# Fitting a nanobody to a bacterial toxin, one side chain at a time

A protein surface that mixes oily and charged groups poses a chemical problem. Covering its hydrophobic side chains is usually rewarding, but covering the charges beside them strips away water that the binder must somehow replace. The target here, a bacterial toxin, presents such a surface, spread across strands, helices and loops. The binder was a 124-residue nanobody, whose three variable loops are called CDR1, CDR2 and CDR3.

Target sequence: MKYEWDSEKNEWLKEERGISFEKILFHLARGDVWKLTDHPDQENYPGQRIYFVVVEDYIYLVPHVVEKDDIFLKTIIPSRKATQAYKKEQEG

Starting nanobody: EVQLLESGGGEVQPGGSLRLSCAASGFDLGYSSLSWYRQAPGKQREWVSTIYPYNIILYAESVKGRFTISRDNAKNTLYLQMSSLRAEDTAVYYCAREYEGPDHWDDDDDDLVWGQGTLVTVKP

Co-folded model of the target and the binder:
């Protein structure tokens, strides 16, 4: 299975969000995934799932699709609220 | 200039429904992370729900299954559909634009972009 993404989106993410798909890949390869869920809006995003990736104790939401044995990463979204939930779970 | 304006608050019976709106200007709502918060009299502000790009949605446990966050990008408007309302849902409801990234993990919520609030009263 191979990871792919849009190179222009990746450059935008680096500039606007300080994060890259390469960094997400590094953490995926380490198993730094807190959760994997289906996208809640299957009508508009059929077949999408979401990695909750842990990067330096912070949670990034990574929507993706599987296309013919490849995983296409759509974007990387920082989530303060998912991070708060993750950290609360680590306490208990 | 980034601005948020809530509307749709009012009085409702227990078990009733209400839809709140939050009109956004000065930014494209579709690429932002937006939240609803609420504050009951004498209580701390409580997070309710957040919608992210790609319609990824999180809810507080207290409202899960009863409230639905959504948005209309053509109208640049965020919504909160509330159902099965209870007395404890009485509060001023605020929309806010969330920070984008970990640099603001611990920042004071006062620095978010906030609306003015809209009052929801669920009669006893």
């Amino acid at each position: 299975m191979k990871y792919e993404w849009d190179s222009e989106k990746n450059e935008w993410l680096k500039e606007e969000r300080g994060i890259s798909f390469e960094k997400i890949l590094f953490h995926l390869a380490r198993g730094d995934v807190w959760k994997l869920t289906d996208h809640p809006d299957q009508e508009n995003y059929p077949g999408q799932r979401i990695y909750f990736v842990v990067v330096e104790d912070y949670i990034y939401l990574v929507p993706h699709v599987v296309e013919k044995d490849d995983i296409f990463l759509k974007t990387i979204i920082p989530s303060r609220k998912a991070t708060q939930a993750y950290k609360k779970e680590q306490e208990g | 200039e980034v601005q948020l304006l809530e509307s749709g608050g009012g009085e409702v019976q227990p078990g009733g429904s209400l839809r709140l709106s939050c009109a956004a200007s000065g930014f494209d709502l579709g690429y932002s992370s937006l939240s609803w918060y609420r504050q009951a009299p004498g209580k701390q502000r409580e997070w309710v729900s957040t919608i992210y790009p790609y319609n990824i949605i999180l809810y507080a446990e207290s409202v899960k299954g009863r409230f639905t966050i959504s948005r209309d990008n053509a109208k640049n408007t965020l919504y909160l559909q509330m159902s099965s309302l209870r007395a404890e849902d009485t509060a001023v409801y605020y929309c806010a634009r969330e920070y984008e990234g970990p640099d603001h993990w611990d920042d004071d919520d006062d620095d978010l972009v906030w609306g003015q609030g809209t009052l929801v009263t669920v009669k006893p």

Nothing was measured at the bench; every structure and outcome here is a computational prediction. Each trial made one mutation in the running best and was compared with it. Residues are numbered sequentially along each chain, not by an antibody scheme.

## Trial 1: Y52S

Computationally, the binder carrying Y52S bound far less favorably than the starting design. In CDR2, Tyr52 had rested against the target's Leu61, Ile77 and Ser79 and hydrogen-bonded to that serine. The mutant could not be placed on the toxin with confidence. Serine keeps a hydroxyl, but presumably lacked the reach and surface of the ring.

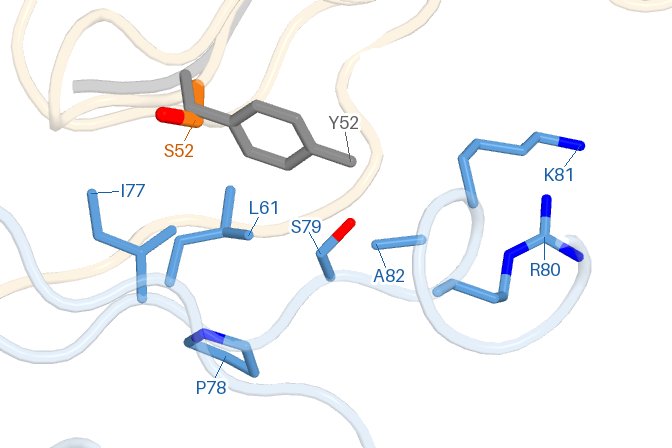
Y52S laid onto the earlier design's pose, with the old side chain gray, the new one orange and target residues, including Leu61, Ile77 and Ser79, blue. Dashes in these pictures mark polar contacts in a single prediction; the description keeps to bonds found in a majority of the models.

## Trial 2: L58I

When introduced into this binder, L58I impaired predicted binding. This CDR2 side chain shifted its contact from the target's Ala82 to Lys81, and the binder's Ile56 lost touch with target Leu61. Isoleucine is the same size as leucine but branches closer to the backbone, so shape was the likely problem.

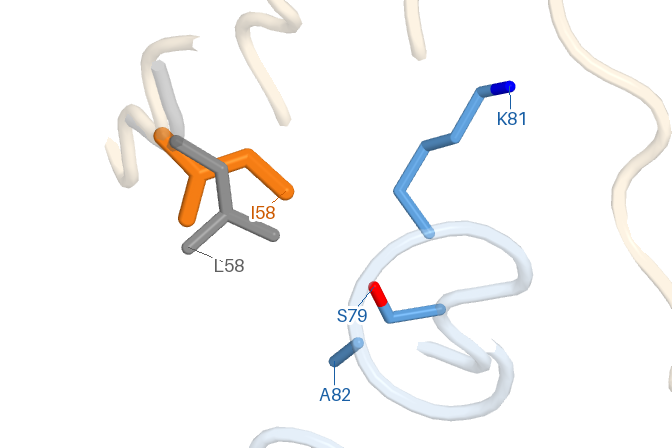
L58I beside target Ser79, Lys81 and Ala82.

## Trial 3: Y52R

Once Y52R was introduced, the modelled interaction weakened sharply, and no reliable binding arrangement emerged. Arginine is long and can donate hydrogen bonds, but it would bring a charge to the target's oily Leu61 and Ile77. Together with the serine result, this suggested a need for a large, neutral side chain.

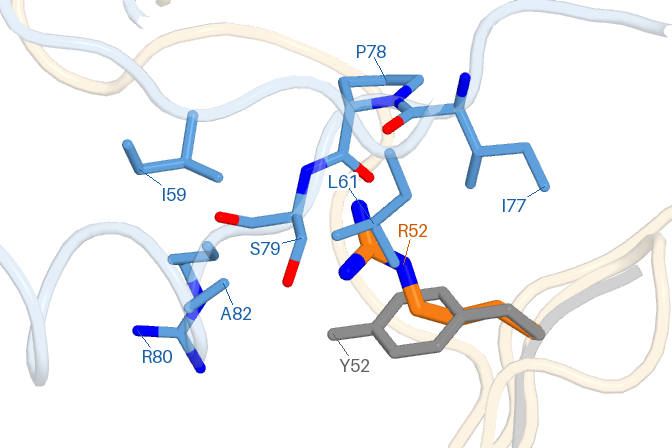
Y52R overlaid on the earlier pose, near target Leu61, Ile77 and Ser79.

## Trial 4: S33L

Calculations indicated that S33L disfavored complex formation. The binder's Ser33, in CDR1, had made no consistent contact with the toxin, yet leucine there left the binding pose uncertain. The contacts did not explain this result.

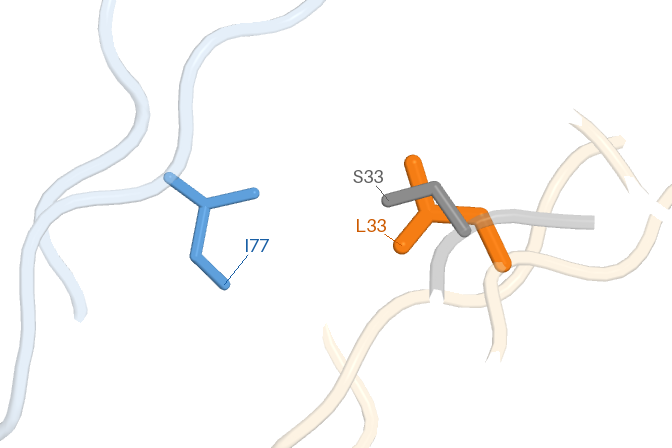
S33L with target Ile77.

## Trial 5: E100L

Introducing E100L increased the binder's predicted affinity, and the variant became the running best. In CDR3, Glu100 had only grazed the target's Pro78, whereas leucine settled against it. A proline ring offers a small hydrocarbon surface, which probably suited leucine better than a carboxylate. Elsewhere, binder Leu112 met target Arg80, while binder Tyr37 stopped packing against target Lys81.

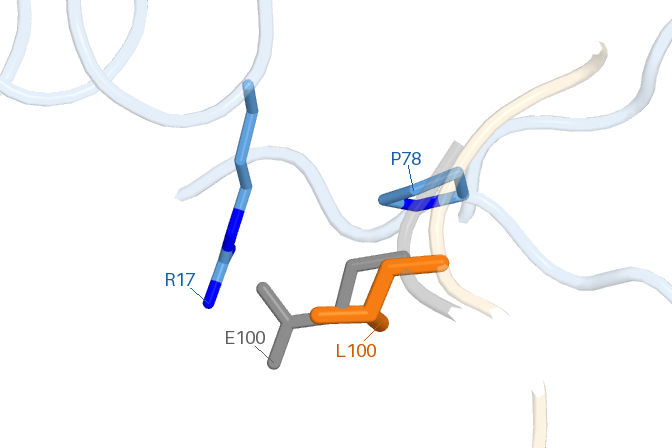
E100L near target Arg17 and Pro78.

## Trial 6: N55F

The binder carrying N55F was computed to bind less favorably than the running best. Its Asn55, in CDR2, had leaned on the target's Tyr45 and hydrogen-bonded to target Asp41. Phenylalanine kept only the Tyr45 contact, so the added ring apparently did not repay the loss of a polar group.

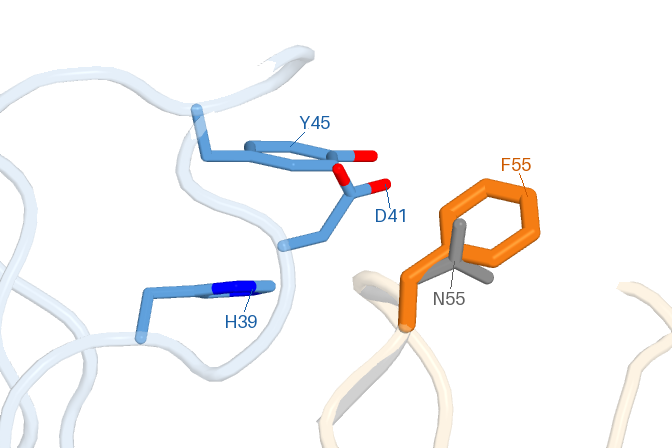
N55F among target His39, Asp41 and Tyr45.

## Trial 7: Y54K

In this binder, Y54K severely impaired predicted binding. Tyr54 of CDR2 had nestled among the target's Tyr45, Pro63, Lys74 and Thr75, with a backbone hydrogen bond to target His39. The lysine variant had no trustworthy pose. A thin, flexible chain probably could not replace the ring, and its charge may have been unwelcome beside the toxin's Lys74.

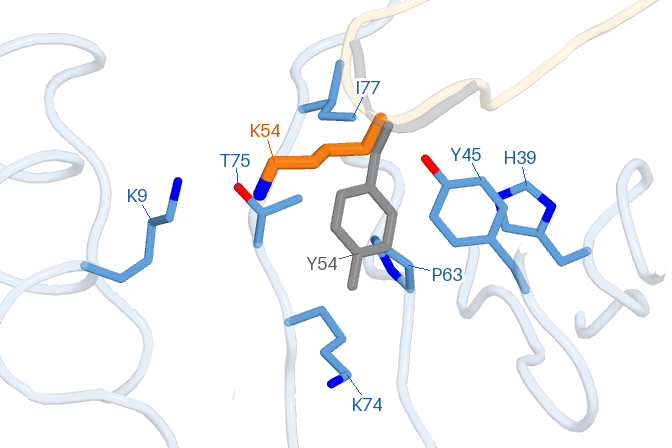
Y54K laid onto the earlier pose, with target His39, Tyr45, Pro63, Lys74 and Thr75.

## Trial 8: L58F

With L58F in place, the modelled interaction strengthened, and the mutation was carried forward alongside E100L. In the running best, binder Leu58 had touched the target's Phe52 and Ala82; phenylalanine kept both and also reached Leu61. The flat ring plausibly covered this hydrophobic patch more fully than leucine or isoleucine could. CDR3 gained contacts too: Pro102 met target Gly18, and His104 lay against target Tyr58 and hydrogen-bonded to target Tyr60.

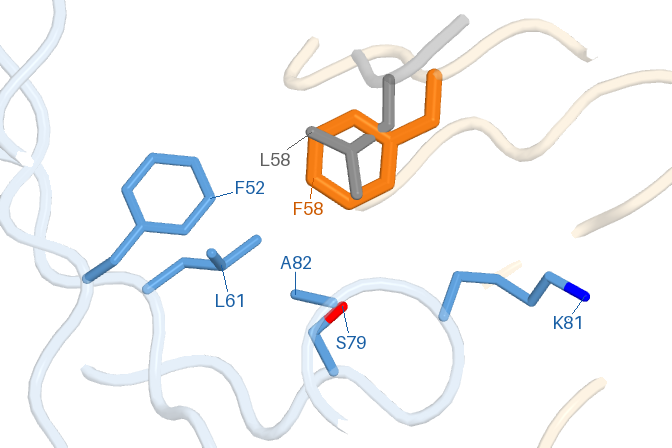
L58F with target Phe52, Leu61 and Ala82.

## Trial 9: L100E

Calculations indicated that L100E, which restored the starting residue, disfavored the complex. Glutamate formed a salt bridge with target Arg17 but gave up the packing against target Pro78. The binder's Tyr31, Pro102 and His104 also lost contact with the target's Trp12, Gly18 and Tyr58, respectively. A salt bridge carries the cost of partly dehydrating two charges, and this one seemed worth less than the packing it replaced.

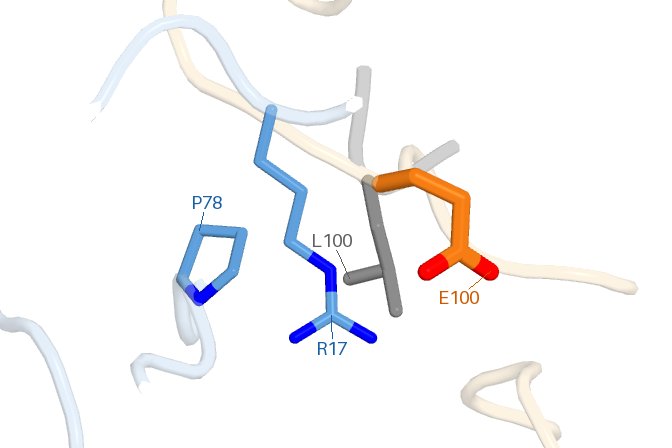
L100E beside target Arg17 and Pro78.

## Trial 10: D108Y

Introducing D108Y greatly decreased predicted affinity. Asp108 in CDR3 had only brushed the target's Arg80. Tyrosine made a backbone hydrogen bond to that residue, and binder Pro102 gained a contact with target Arg17, so the contacts alone did not account for the drop. One possibility is that aspartate's negative charge had helped at a distance, near a positive part of the toxin.

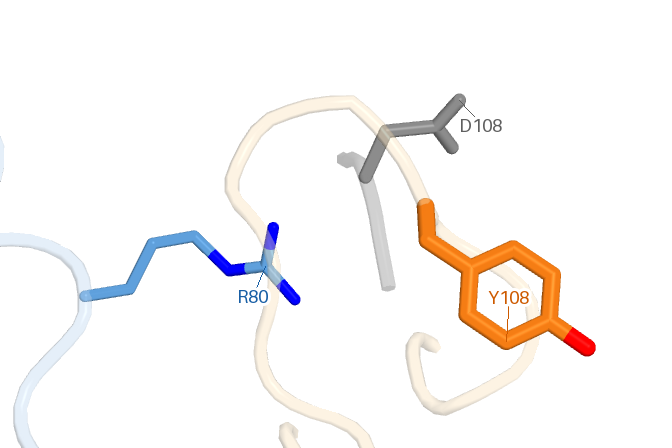
D108Y next to target Arg80.

## Trial 11: P53E

Computationally, the binder carrying P53E bound more favorably than the running best and took its place. Pro53 of CDR2 had rested on the target's Ile77. Glutamate preserved that contact and added salt bridges to the target's helical residues Lys9 and Arg17, which suggested that it gained charge pairing without giving up its packing. Binder Tyr31 also gained a backbone hydrogen bond to Arg17 and binder Leu100 packed against that arginine, although binder Ile56 parted from target Leu61.

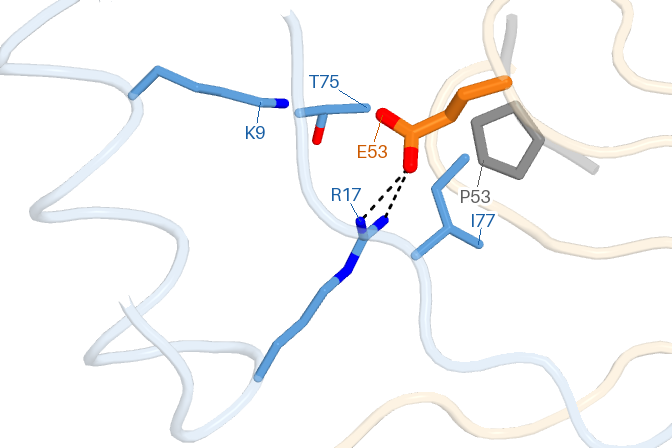
P53E among target Lys9, Arg17, Thr75 and Ile77.

## Trial 12: N55G

When introduced into this design, N55G impaired modelled binding. Here the binder's Asn55 had packed against target Tyr45 and made a backbone hydrogen bond to target His39; glycine managed only a backbone hydrogen bond to Tyr45. A few contacts appeared elsewhere, but binder Leu100 released target Arg17, and binder His104 lost its links to target Tyr58 and Tyr60. With phenylalanine also disfavored, a compact polar side chain seemed the best fit.

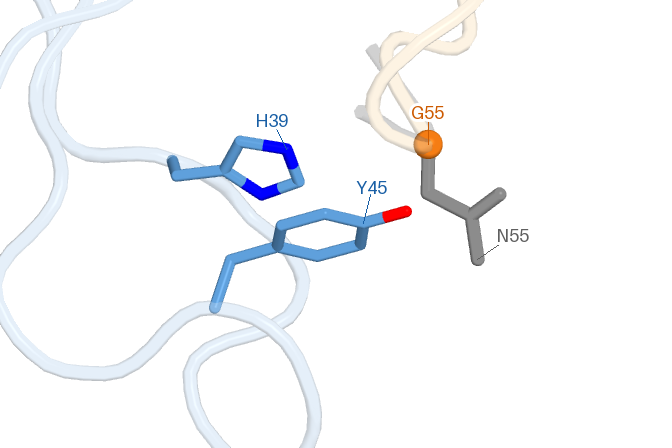
N55G near target His39 and Tyr45.

## Trial 13: E53Q

Once E53Q was introduced, the predicted interaction weakened greatly. Glutamine kept a hydrogen bond to target Arg17, but the salt bridges and the contact with target Ile77 disappeared. The binder's Leu100 and His104 suffered the same losses as with N55G. Because glutamine is nearly glutamate's shape without its charge, the comparison pointed to the charge as the important feature.

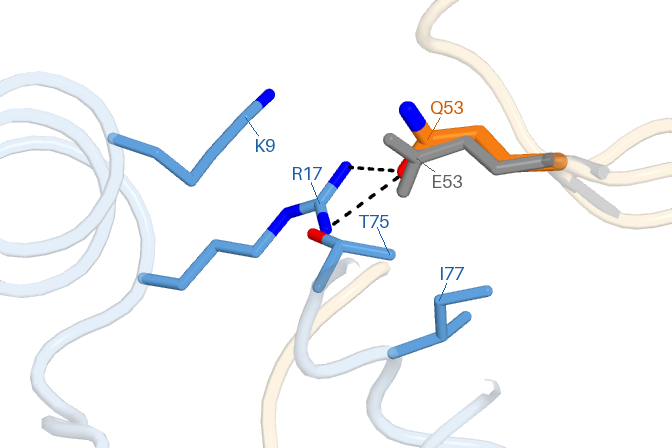
E53Q with target Lys9, Arg17 and Ile77.

## Trial 14: Y54K

Calculations indicated that Y54K, now in a binder that also carried L58F/P53E, strongly disfavored complex formation. Binder Tyr54 had held the same contacts as in trial 7, and lysine again left the complex without a dependable pose. The gains at nearby positions apparently could not make up for the substitution.

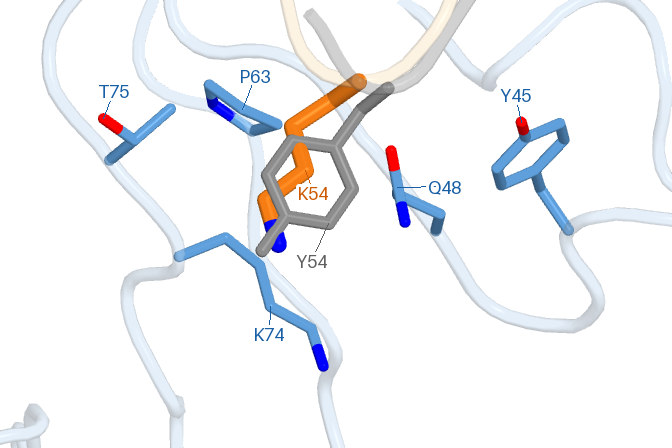
Y54K overlaid on the earlier pose, among target Tyr45, Gln48, Pro63, Lys74 and Thr75.

## Trial 15: Y31F

Introducing Y31F left predicted affinity about the same, and the running best kept its tyrosine. This CDR1 residue lost its contact with target Trp12 but retained the backbone hydrogen bond to target Arg17. Neither the hydroxyl nor the tryptophan contact appeared to contribute much.

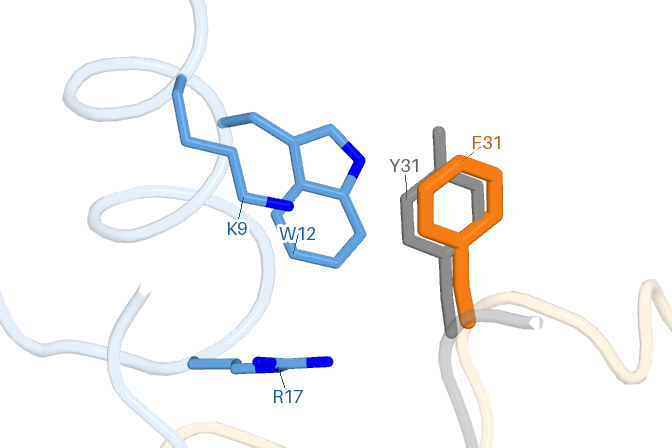
Y31F beside target Lys9, Trp12 and Arg17.

## Trial 16: I56R

The binder carrying I56R was computed to bind far less favorably than the running best. Ile56 in CDR2 had sat against Ile50 and Pro63 on the target's strands, and with arginine the binder's placement became uncertain. A long, charged side chain was probably hard to accommodate against these nonpolar partners.

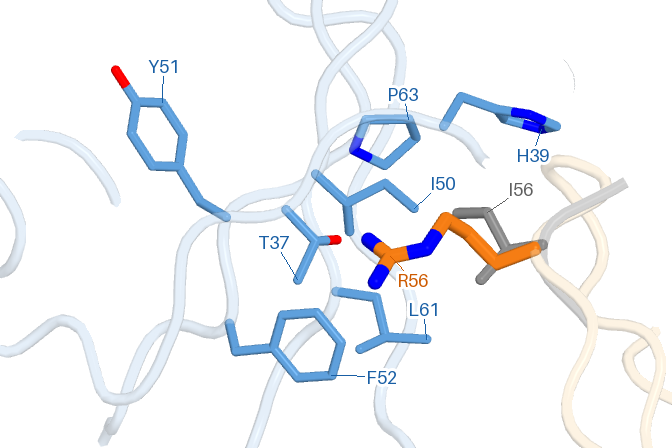
I56R laid onto the earlier pose, near target Ile50, Phe52, Leu61 and Pro63.

## Trial 17: T50I

In this binder, T50I impaired predicted binding. Thr50 of CDR2 had scarcely reached target Lys81, and isoleucine packed against it. However, binder Phe58 lost target Ala82, and binder His104 lost its packing with target Tyr58 and its hydrogen bond to target Tyr60. The extra bulk may have made a local contact at the expense of the wider fit.

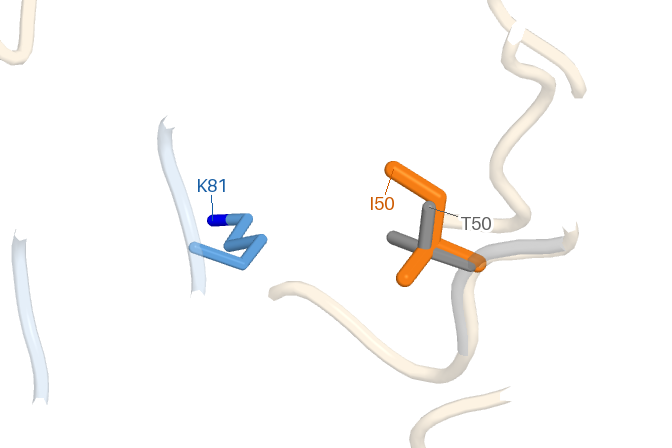
T50I next to target Lys81.

## Trial 18: Y54A

With Y54A in place, the modelled interaction weakened sharply. Alanine retained the backbone hydrogen bond to target His39 but none of the packing against the target's Tyr45, Pro63, Lys74 and Thr75. Contacts also shifted in all three binder loops. Since alanine adds no charge, losing the ring was the simplest explanation for both this result and those with lysine.

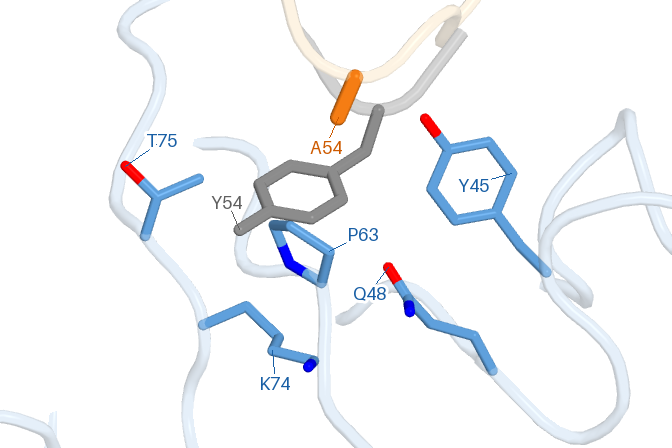
Y54A among target Tyr45, Pro63, Lys74 and Thr75.

## Trial 19: E53L

Calculations indicated that E53L strongly disfavored the complex, and no convincing pose was found. Leucine might have suited the target's Ile77, but it cannot form salt bridges with the toxin's Lys9 and Arg17. As with proline and glutamine, the missing negative charge was the likely disadvantage.

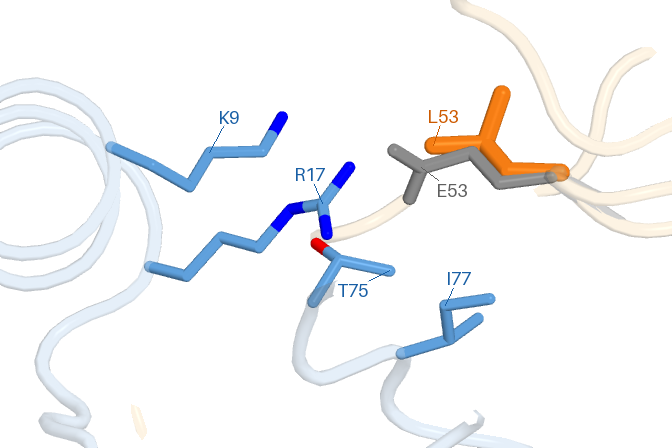
E53L near target Lys9, Arg17 and Ile77.

## The best design

The overall best carried P53E/L58F/E100L. It was predicted to bind far better than the starting nanobody, and its interface was modelled with confidence.

Final sequence: EVQLLESGGGEVQPGGSLRLSCAASGFDLGYSSLSWYRQAPGKQREWVSTIYEYNIIFYAESVKGRFTISRDNAKNTLYLQMSSLRAEDTAVYYCAREYLGPDHWDDDDDDLVWGQGTLVTVKP

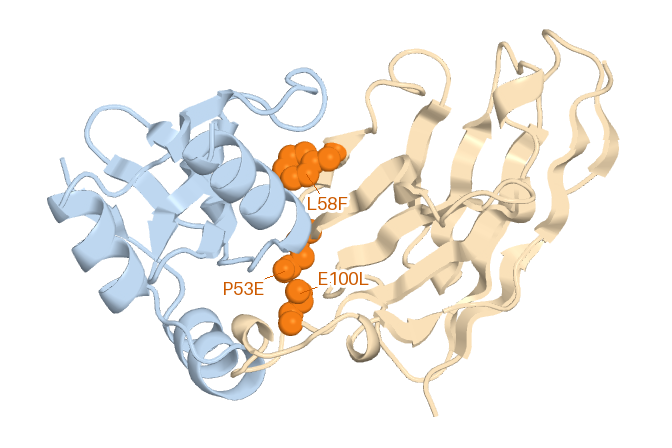
The whole final complex, with the target pale blue, the binder pale orange and the side chains of P53E/L58F/E100L as orange spheres.

## What this target wants from a binder

The predictions favor an interface built around CDR2, with aromatic rings at binder positions 52, 54 and 58. Tyr52 covers the target's Leu61, Ile77 and Ser79; Tyr54 fits among its Tyr45, Pro63, Lys74 and Thr75; and Phe58 spans its Phe52, Leu61 and Ala82. Between them, the binder does best with a compact polar residue at 55 and a hydrophobic one at 56.

The value of a charge depends on where it sits. The predictions favor glutamate at binder position 53, where it pairs with the target's Lys9 and Arg17 while still touching Ile77. At position 100 in CDR3 they prefer leucine against target Pro78, even though glutamate there can also reach Arg17. They also favor keeping binder Asp108, while position 31 accepts tyrosine or phenylalanine.

The same predictions argue against small or positively charged replacements at binder positions 52 and 54, arginine at 56, and any loss of the charge at 53. They also discourage isoleucine at 58 and extra bulk at 33, 50 and 108, where having little contact with the toxin did not make a residue safe to change.